Redesigning a helical minibinder against a bacterial nucleotidyltransferase domain

The target is a nucleotidyltransferase domain-containing protein from bacteria, and the binder is a 93-residue helical minibinder. Every structure and every outcome below comes from a structure prediction model; none has been tested at the bench.

Target sequence: MSRLPTGKCSRIGYCRMKTRRAQMETKTSDIYDIVSSLLTCDPYRIVLFGSHALGTEETGSDIDLLVILDSEVISQTYEERMQRRLVVRKRIEAINRLVPIDLIVYTKAEYELLQRHGTSFLNEIESLGKILYEKAS
Starting binder sequence: QKKFDIKKLKKMIKKMEKDLKKEGGESKRDYKIFKQVIKEFLEQIEKNNPDDNAKELLKILMKVSDKFIGLAGSAVNYPFEEIKLSLLIAIKQ

The predicted pose of the binder on its target:
Amino acid sequence: MSRLPTGKCSRIGYCRMKTRRAQMETKTSDIYDIVSSLLTCDPYRIVLFGSHALGTEETGSDIDLLVILDSEVISQTYEERMQRRLVVRKRIEAINRLVPIDLIVYTKAEYELLQRHGTSFLNEIESLGKILYEKAS
Amino acid sequence: QKKFDIKKLKKMIKKMEKDLKKEGGESKRDYKIFKQVIKEFLEQIEKNNPDDNAKELLKILMKVSDKFIGLAGSAVNYPFEEIKLSLLIAIKQ
């Protein structure tokens, strides 16, 4: 006989019925919390892509995010861009301990350079991704 | 000048490999795919001998990385976007 989930049992019947639903609701709640935490980085656009954007995710699937920062800076070195990515990742660190998150970070200027060239990877994200946040113009 | 030093490129790739392991390289499949794409990229550079030409290097990388785009997640594709960006910066200057 399976045991009830840990936590408050004031609604025993609902606790049993909600085991699967709680997992799905937690995933949706995690994405919302991620976006809210990222707002402190002054994003221009946040795009969900990969399996979560397609609705084909399985338990434990990474949340794939493209974060475009509202900046005209083109960082000249990989090291500078990596440091920026680490700063952004720190904003979602608490959530990332619970849910695996793959994070791609570019400034608006860097992203535009890549997109003007038309890289297949970024074209796929623009075609199939879901915009979670976009700064008002 | 549309040049990008291939020795600098290889050094950057080694650093990216280390950073990829550190950041979240729990997926051995993704790391294996990354190494495979890099191996093919370097082999194509040797075969085509692009002479540090950034445009030629970019063409080679686009062709090689596109073969794996459907097989790899963002952890693998992102390093290749970083290399593409570095080459594009060199091309624009």

The site on the target combines a helix carrying Y78, R81, M82 and R85, a strand running from D102 to Y106 with D64 close by, and a greasy patch made by L113, L114, H117 and F121. In the starting model, binder helix 4 crosses the middle of this surface. Its S74 reaches F49, D64 and D102, its Y78 lies against R85, I104 and Y106, and its L85 sits among Y106, E110, L113 and L114. Binder helix 1 covers the target's Y78, and helix 3 lies along H117 and S120. Both proteins have a Y78, so the owner is stated wherever it matters.

1. The first variant joins two neighbors at the start of helix 4, S74T + A75M. S74 packs against F49 and hydrogen-bonds to D64 and D102, while A75 makes only marginal contact with D102. The predicted outcome for binding is an improvement, and both swaps are carried forward. T74 keeps its hydrogen bond to D64 and now packs on F49, D102 and I104, though the hydrogen bond to D102 goes; M75 packs on D102. The likely gain is extra nonpolar contact, but the pair doesn't show which swap matters more.

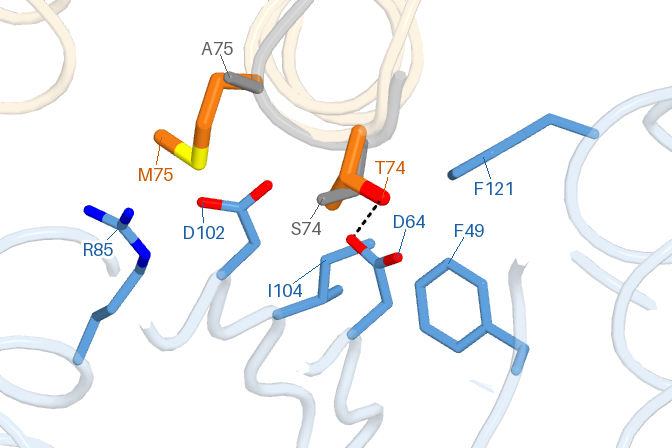
S74T + A75M in close-up, with the old side chains gray, the new ones orange and the target's F49, D64, R85, D102, I104 and F121 blue. Only one of the repeated predictions is pictured each time, with dashes for its possible hydrogen bonds; the text counts only contacts that most of the models share.

2. The next variant is M16I + Y78M. M16, on helix 1, packs on the target's Y78; the binder's own Y78, mid-helix 4, packs on R85, I104 and Y106. What this pair produces, where the target is concerned, is much weaker predicted binding, so the best design so far stands. The model doesn't place the variant reliably, so its new contacts can't be read. Methionine has neither the ring nor the hydroxyl of tyrosine, which may be part of the trouble, but M16I could contribute too.

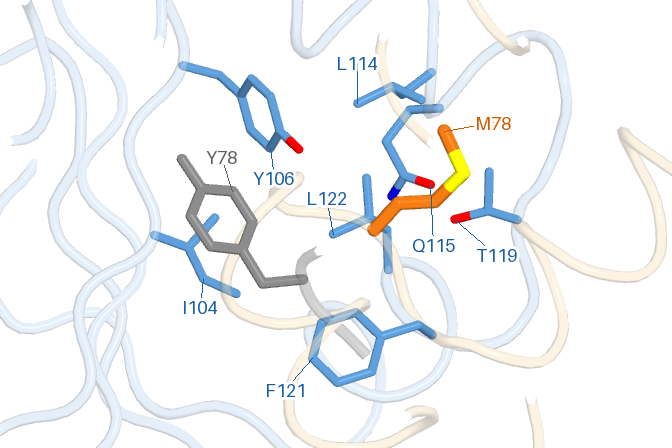
Y78M, with the variant laid onto the earlier design's pose, near the target's I104, Y106, L114, Q115, T119, F121 and L122.

3. Here the swaps are E23L + N77D. E23, in the loop after helix 1, forms a salt bridge with R85, and N77 on helix 4 packs on F121. This variant is predicted to bind the target far less tightly than the best design so far, and it is set aside. L23 packs on M82 and L86 and makes a backbone hydrogen bond to R89, but the salt bridge is gone; D77 still packs on F121. Elsewhere, D66 loses its hydrogen bond to S120 and T74 its packing on F49. Leucine can't answer an arginine's charge, a plausible reason, though the two swaps aren't separated.

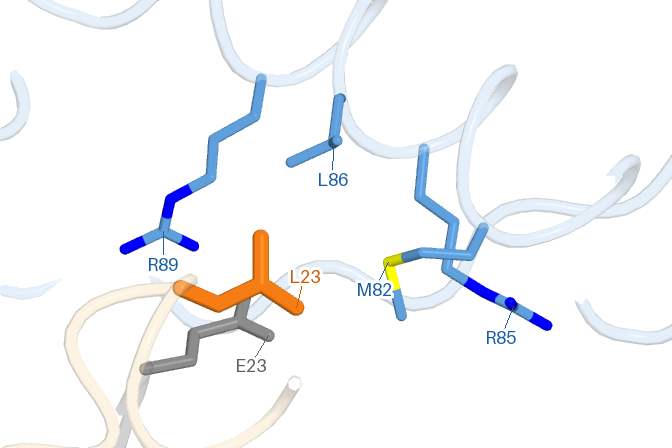
E23L in close-up, with the target's M82, R85, L86 and R89.

4. This variant carries a single swap, E26Q, in the same loop. E26 has no steady contact with the target. With the swap, the binder appears in the model to bind just as tightly, and the best design so far is kept as it was. Q26 finds no steady contact either, so removing a charge here probably matters little because the position sits off the interface.

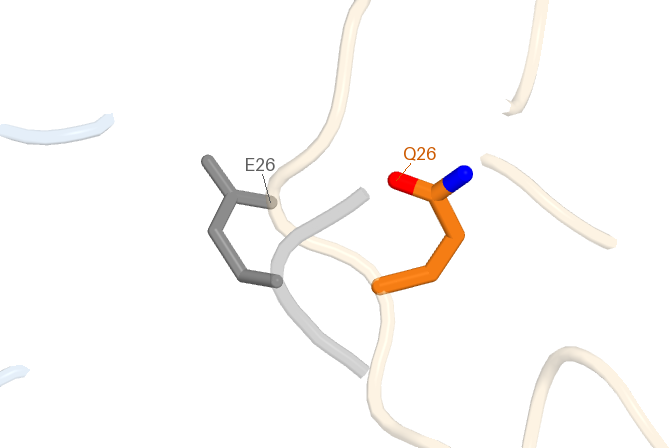
E26Q, with the old binder laid onto the new pose; no target residue is close enough to be drawn.

5. Next comes E82Q, on the face of helix 4 that meets the target's helix. E82 packs on the target's Y78 and R81, forms a salt bridge with R81 and hydrogen-bonds to Y106. The binder with this swap is predicted to be a stronger hit than the best design so far, and it takes that place. Q82 packs on Y78, R81 and M82, and hydrogen-bonds to R81 through both its backbone and its side chain. The binder's Y78 also gains packing on M82, while T74 loses its contact with I104. Losing a salt bridge would not usually help; perhaps a neutral amide, still able to hydrogen-bond to the arginine, is easier to bury than a full charge.

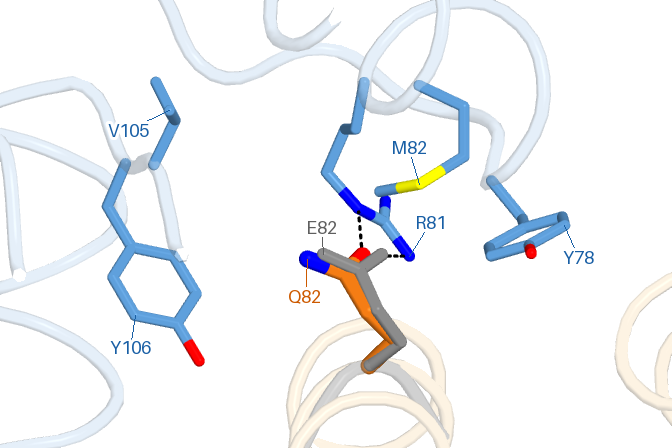
E82Q in close-up, with the target's Y78, R81, M82, V105 and Y106.

6. Two helix 4 swaps follow, Y78L + I89Y. The binder's Y78 now packs on M82, R85, I104 and Y106, and its side chain hydrogen-bonds to the backbone of V105; I89 packs on I74. The predicted outcome for binding is a steep decline, and neither swap is kept. No trustworthy placement comes out of the model, so there are no new contacts to compare. Leucine offers neither an aromatic ring nor a hydrogen bond, which fits the loss, but I89Y may share the blame.

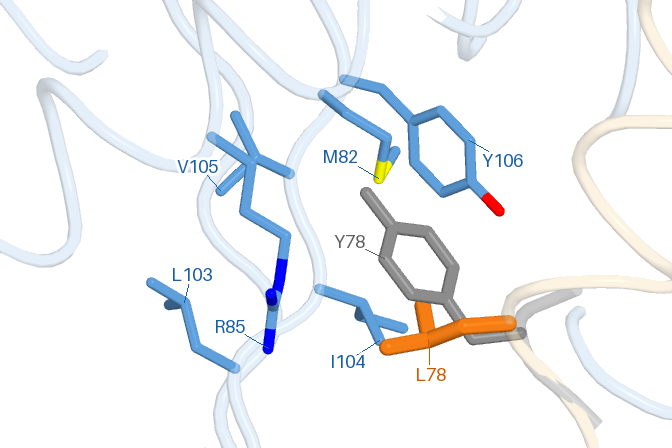
Y78L, with the variant laid onto the earlier design's pose, near the target's M82, R85, L103, I104, V105 and Y106.

7. K92S changes a residue near the end of helix 4, where K92 packs on L113. What the swap produces, where the target is concerned, is essentially unaltered predicted binding, and the best design so far keeps its lysine. S92 has no steady contact with the target. The lysine's contact with L113 therefore seems to contribute little.

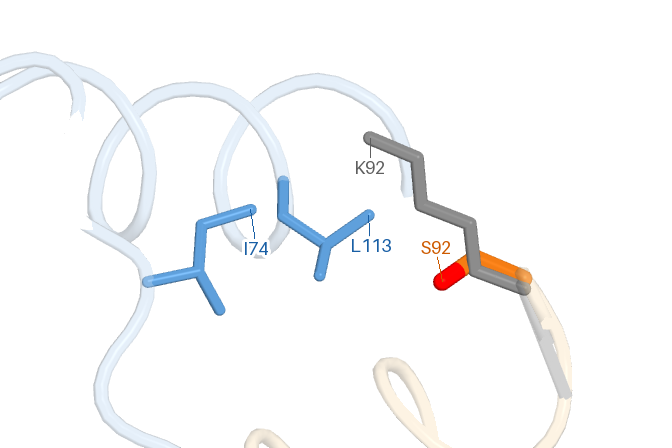
K92S in close-up, with the target's I74 and L113.

8. The variant E81Q + Q93N alters helix 4 and the tail beyond it. E81 hydrogen-bonds to T119 and packs on T119 and F121; Q93 hydrogen-bonds to Q76. The model has this variant binding the target less tightly than the best design so far, which is retained. Q81 still packs on T119 and F121 but loses the hydrogen bond, while N93 keeps its bond to Q76. On helix 3, D66 and I69 lose their contacts with S120, and M62 its packing on T119. The lost hydrogen bond at 81 is a reasonable suspect, not an isolated cause.

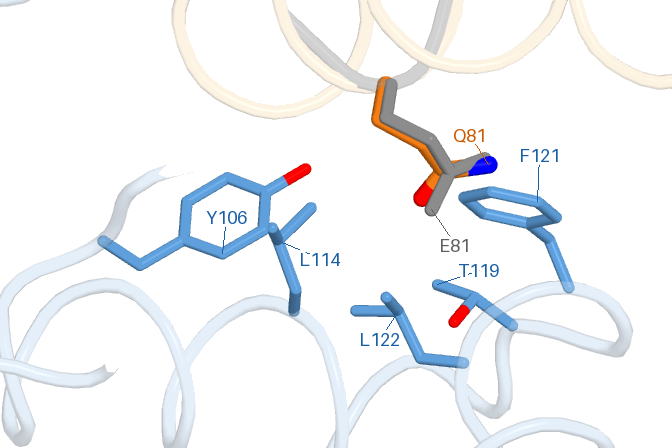
E81Q in close-up, with the target's Y106, L114, T119, F121 and L122.

9. L61A + L88A trims two leucines. L61, on helix 3, has no steady contact with the target, whereas L88, on helix 4, packs on L113, L114 and H117. With both trimmed, the binder appears in the model to bind about as tightly, and the leucines stay in the best design so far. A61 still touches nothing steadily, and A88 packs only on L113. The contacts don't explain why so much lost packing at 88 costs so little.

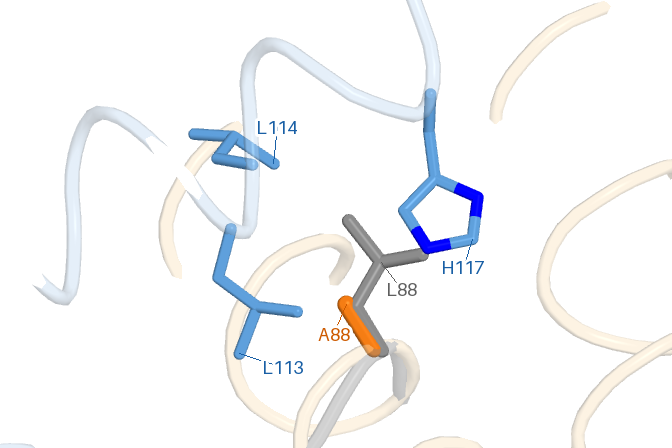
L88A in close-up, with the target's L113, L114 and H117.

10. This variant pairs K15R on helix 1 with Y78K on helix 4. K15 packs on the target's Y78 and E79; the binder's Y78 packs on M82, R85, I104 and Y106 and hydrogen-bonds to the backbone of V105. The binder with K15R + Y78K is predicted to be a weaker hit than the best design so far, and it isn't adopted. R15 keeps its packing and adds a salt bridge with E79. K78 forms a salt bridge with D102 and packs on I104, but it lies close to R85, another positive charge, and the other contacts of the tyrosine are gone. That crowding of like charges may explain the loss, though the pair leaves it unproven.

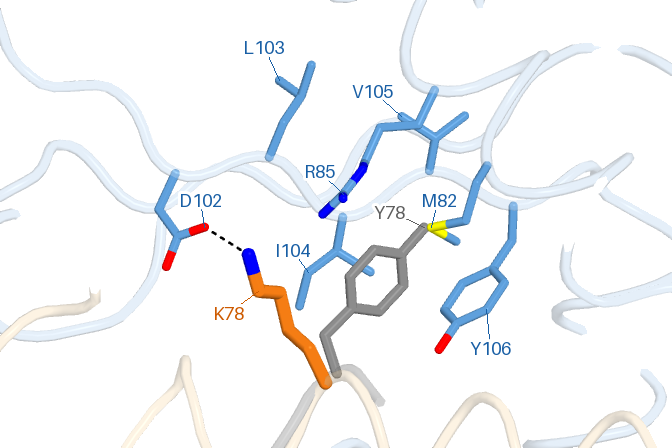
Y78K in close-up, with the target's M82, R85, D102, L103, I104, V105 and Y106.

11. L58K + E81R puts two positive charges into the binder. L58, on helix 3, packs on H117, and E81 holds T119 by a hydrogen bond while packing on T119 and F121. The predicted outcome for binding is a severe decline, and the best design so far is unchanged. The model can't settle on a pose, so what K58 and R81 would touch is unknown. Burying a charge where leucine met H117 could be costly, as could losing the glutamate, and the two can't be told apart.

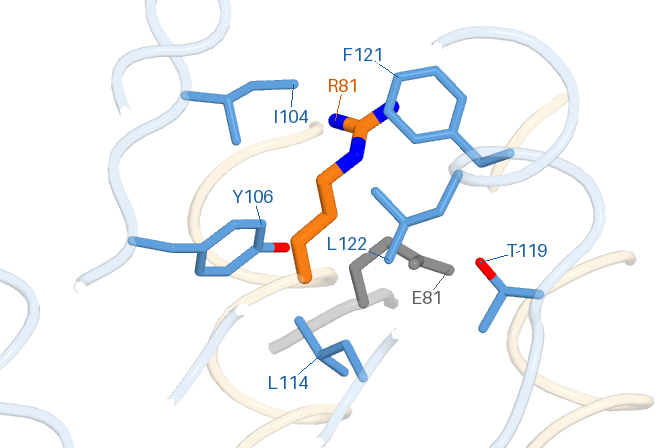
E81R in close-up, with the target's I104, Y106, L114, T119, F121 and L122.

12. L85Y is a lone swap in the middle of the helix 4 contact surface, where L85 packs on R81, Y106, E110, L113 and L114. What it produces, where the target is concerned, is far weaker predicted binding, and the leucine stays. Y85 gains hydrogen bonds to E110 and to the backbone of S75 and keeps most of the packing, but not that on Y106. L58 and M62 also come away from H117. The new hydrogen bonds evidently don't compensate in the model; tyrosine is probably too bulky for a place that leucine fills.

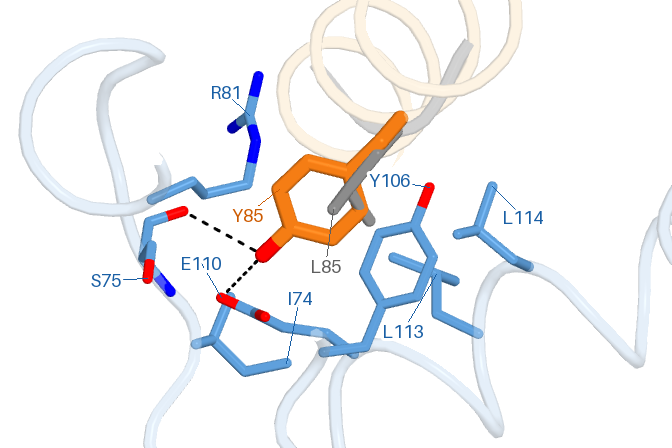
L85Y in close-up, with the target's I74, S75, R81, Y106, E110, L113 and L114.

13. T74N + M75L returns to the start of helix 4. T74 packs on F49 and D102 and hydrogen-bonds to D64, and M75 packs on D102. This variant is predicted to bind the target less tightly than the best design so far, so threonine and methionine remain. N74 keeps the hydrogen bond to D64 and the packing on F49, adds F121 and loses D102; L75 still packs on D102. Asparagine lacks threonine's methyl group, which may matter here, but the contacts change little and the swaps came together.

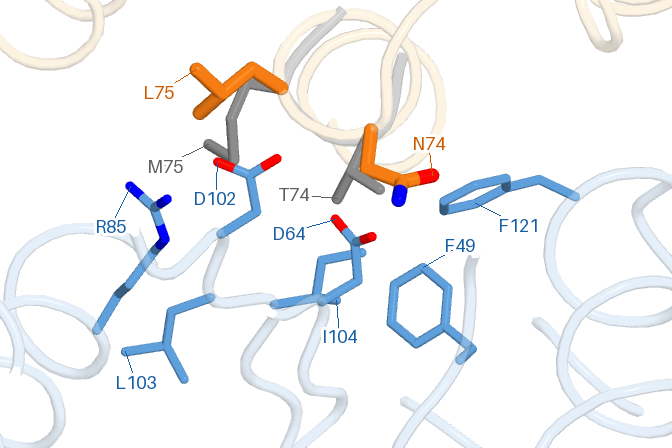
T74N + M75L in close-up, with the target's F49, D64, R85, D102, L103, I104 and F121.

14. D66E + I69A changes two helix 3 residues facing the same loop. D66 hydrogen-bonds to S120, and I69 packs on S120 and F121. With the pair, the binder appears in the model to bind just as tightly, and the best design so far is left alone. E66 hydrogen-bonds to both the side chain and the backbone of S120 and packs on T119, while A69 keeps only a faint touch on S120. The longer acid may make up for the smaller alanine, though only the sum of the two is known.

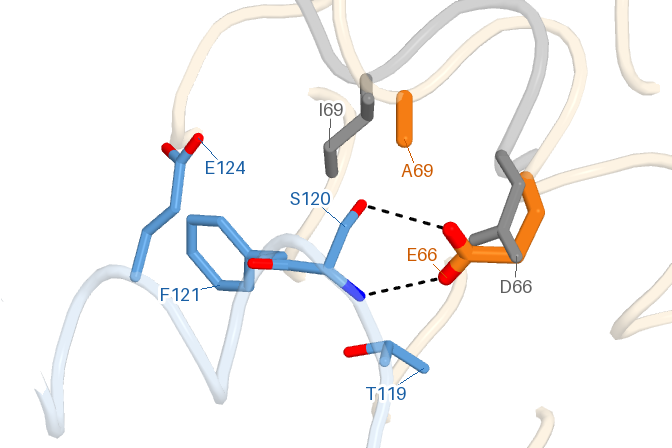
D66E + I69A in close-up, with the target's T119, S120, F121 and E124.

15. L88A now appears alone, again replacing a leucine that packs on L113, L114 and H117. The binder with this swap is predicted to be a comparable hit to the best design so far, which keeps L88. A88 packs only on L113, and M62 loses its contacts with H117 and T119. This isolates the position: in the model, the leucine's extra packing isn't needed, though the contacts don't say why.

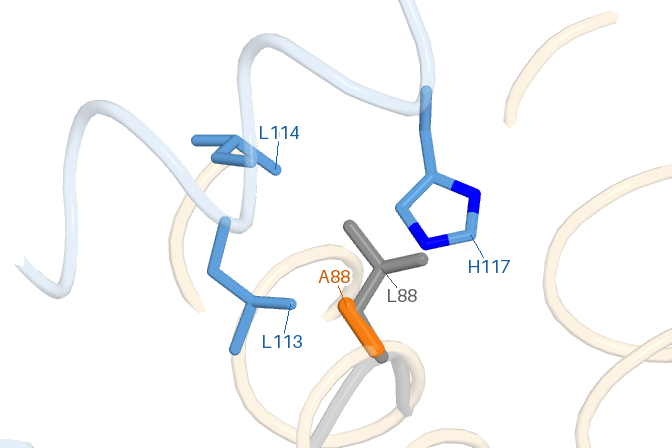
L88A as a single swap in close-up, with the target's L113, L114 and H117.

16. Q82K places a lysine where Q82 packs on the target's Y78, R81 and M82 and hydrogen-bonds to R81 through backbone and side chain. The predicted outcome for binding is a large decline, and the glutamine is retained. K82 keeps only the backbone hydrogen bond to R81. The binder's Y78 also loses M82, and L88 loses L113. A positive side chain facing an arginine is the likely problem.

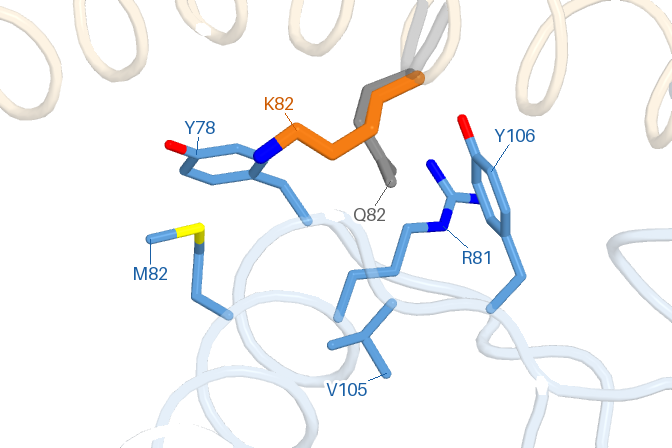
Q82K in close-up, with the target's Y78, R81, M82, V105 and Y106.

17. Q82Y + S86Q changes two neighbors along helix 4. Q82 makes the contacts just described, and S86 hydrogen-bonds to R81. What the pair produces, where the target is concerned, is much weaker predicted binding, and it is not carried forward. Y82 packs on the target's Y78 and R81 and hydrogen-bonds to the backbone of T77 and Y78, while Q86 merely grazes S75. All the hydrogen bonds from 82 and 86 to R81 are gone, and E23 loses its salt bridge with R89. Losing those polar partners for R81 probably hurts, but the share of each swap is unknown.

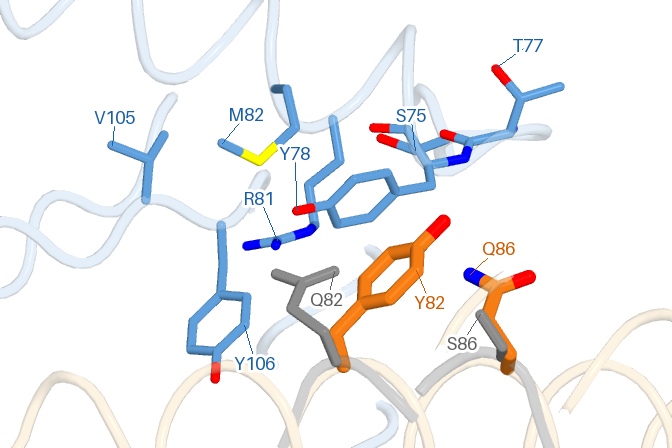
Q82Y + S86Q in close-up, with the target's S75, T77, Y78, R81, M82, V105 and Y106.

The best design overall is the starting binder with S74T + A75M and E82Q. It is predicted to bind far better than the start, with a confidently modelled interface.

Final binder sequence: QKKFDIKKLKKMIKKMEKDLKKEGGESKRDYKIFKQVIKEFLEQIEKNNPDDNAKELLKILMKVSDKFIGLAGTMVNYPFEQIKLSLLIAIKQ

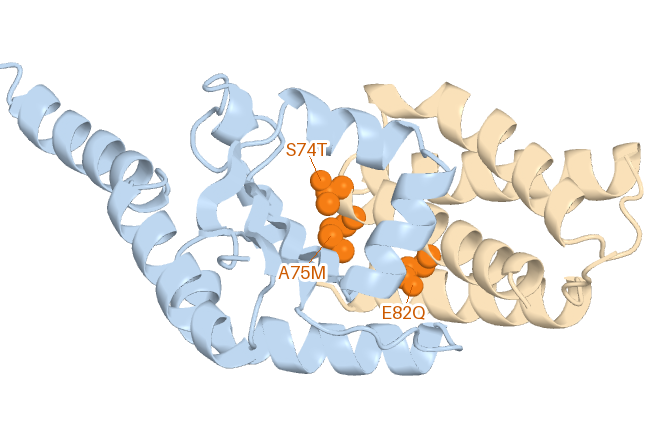
The whole final complex, with the target pale blue, the binder pale orange and the side chains that differ from the start shown as orange spheres.

What this target wants, as far as the predictions go, is a helix 4 that fits closely. Position 78 favors tyrosine, whose ring packs on M82, R85, I104 and Y106 while its side chain hydrogen-bonds to the backbone of V105; methionine, leucine and lysine all come with losses, though always beside a second swap. Position 85 favors leucine, and tyrosine fails there on its own. Position 82 favors a neutral side chain that hydrogen-bonds to R81: glutamine beats glutamate, and lysine does badly, both as single swaps. At 74 and 75, threonine and methionine work as a pair, one holding D64 and both packing on D102.

Acidic residues look useful at 23, facing R85 and R89, and at 81, beside T119, but the evidence for both comes from paired swaps. Positions 26, 88 and 92 tolerate change, so they are reasonable places to adjust other properties. The predictions favor avoiding positive charge near R81 and R85, and they caution against trading a well-packed side chain for a bulkier one just to gain a hydrogen bond.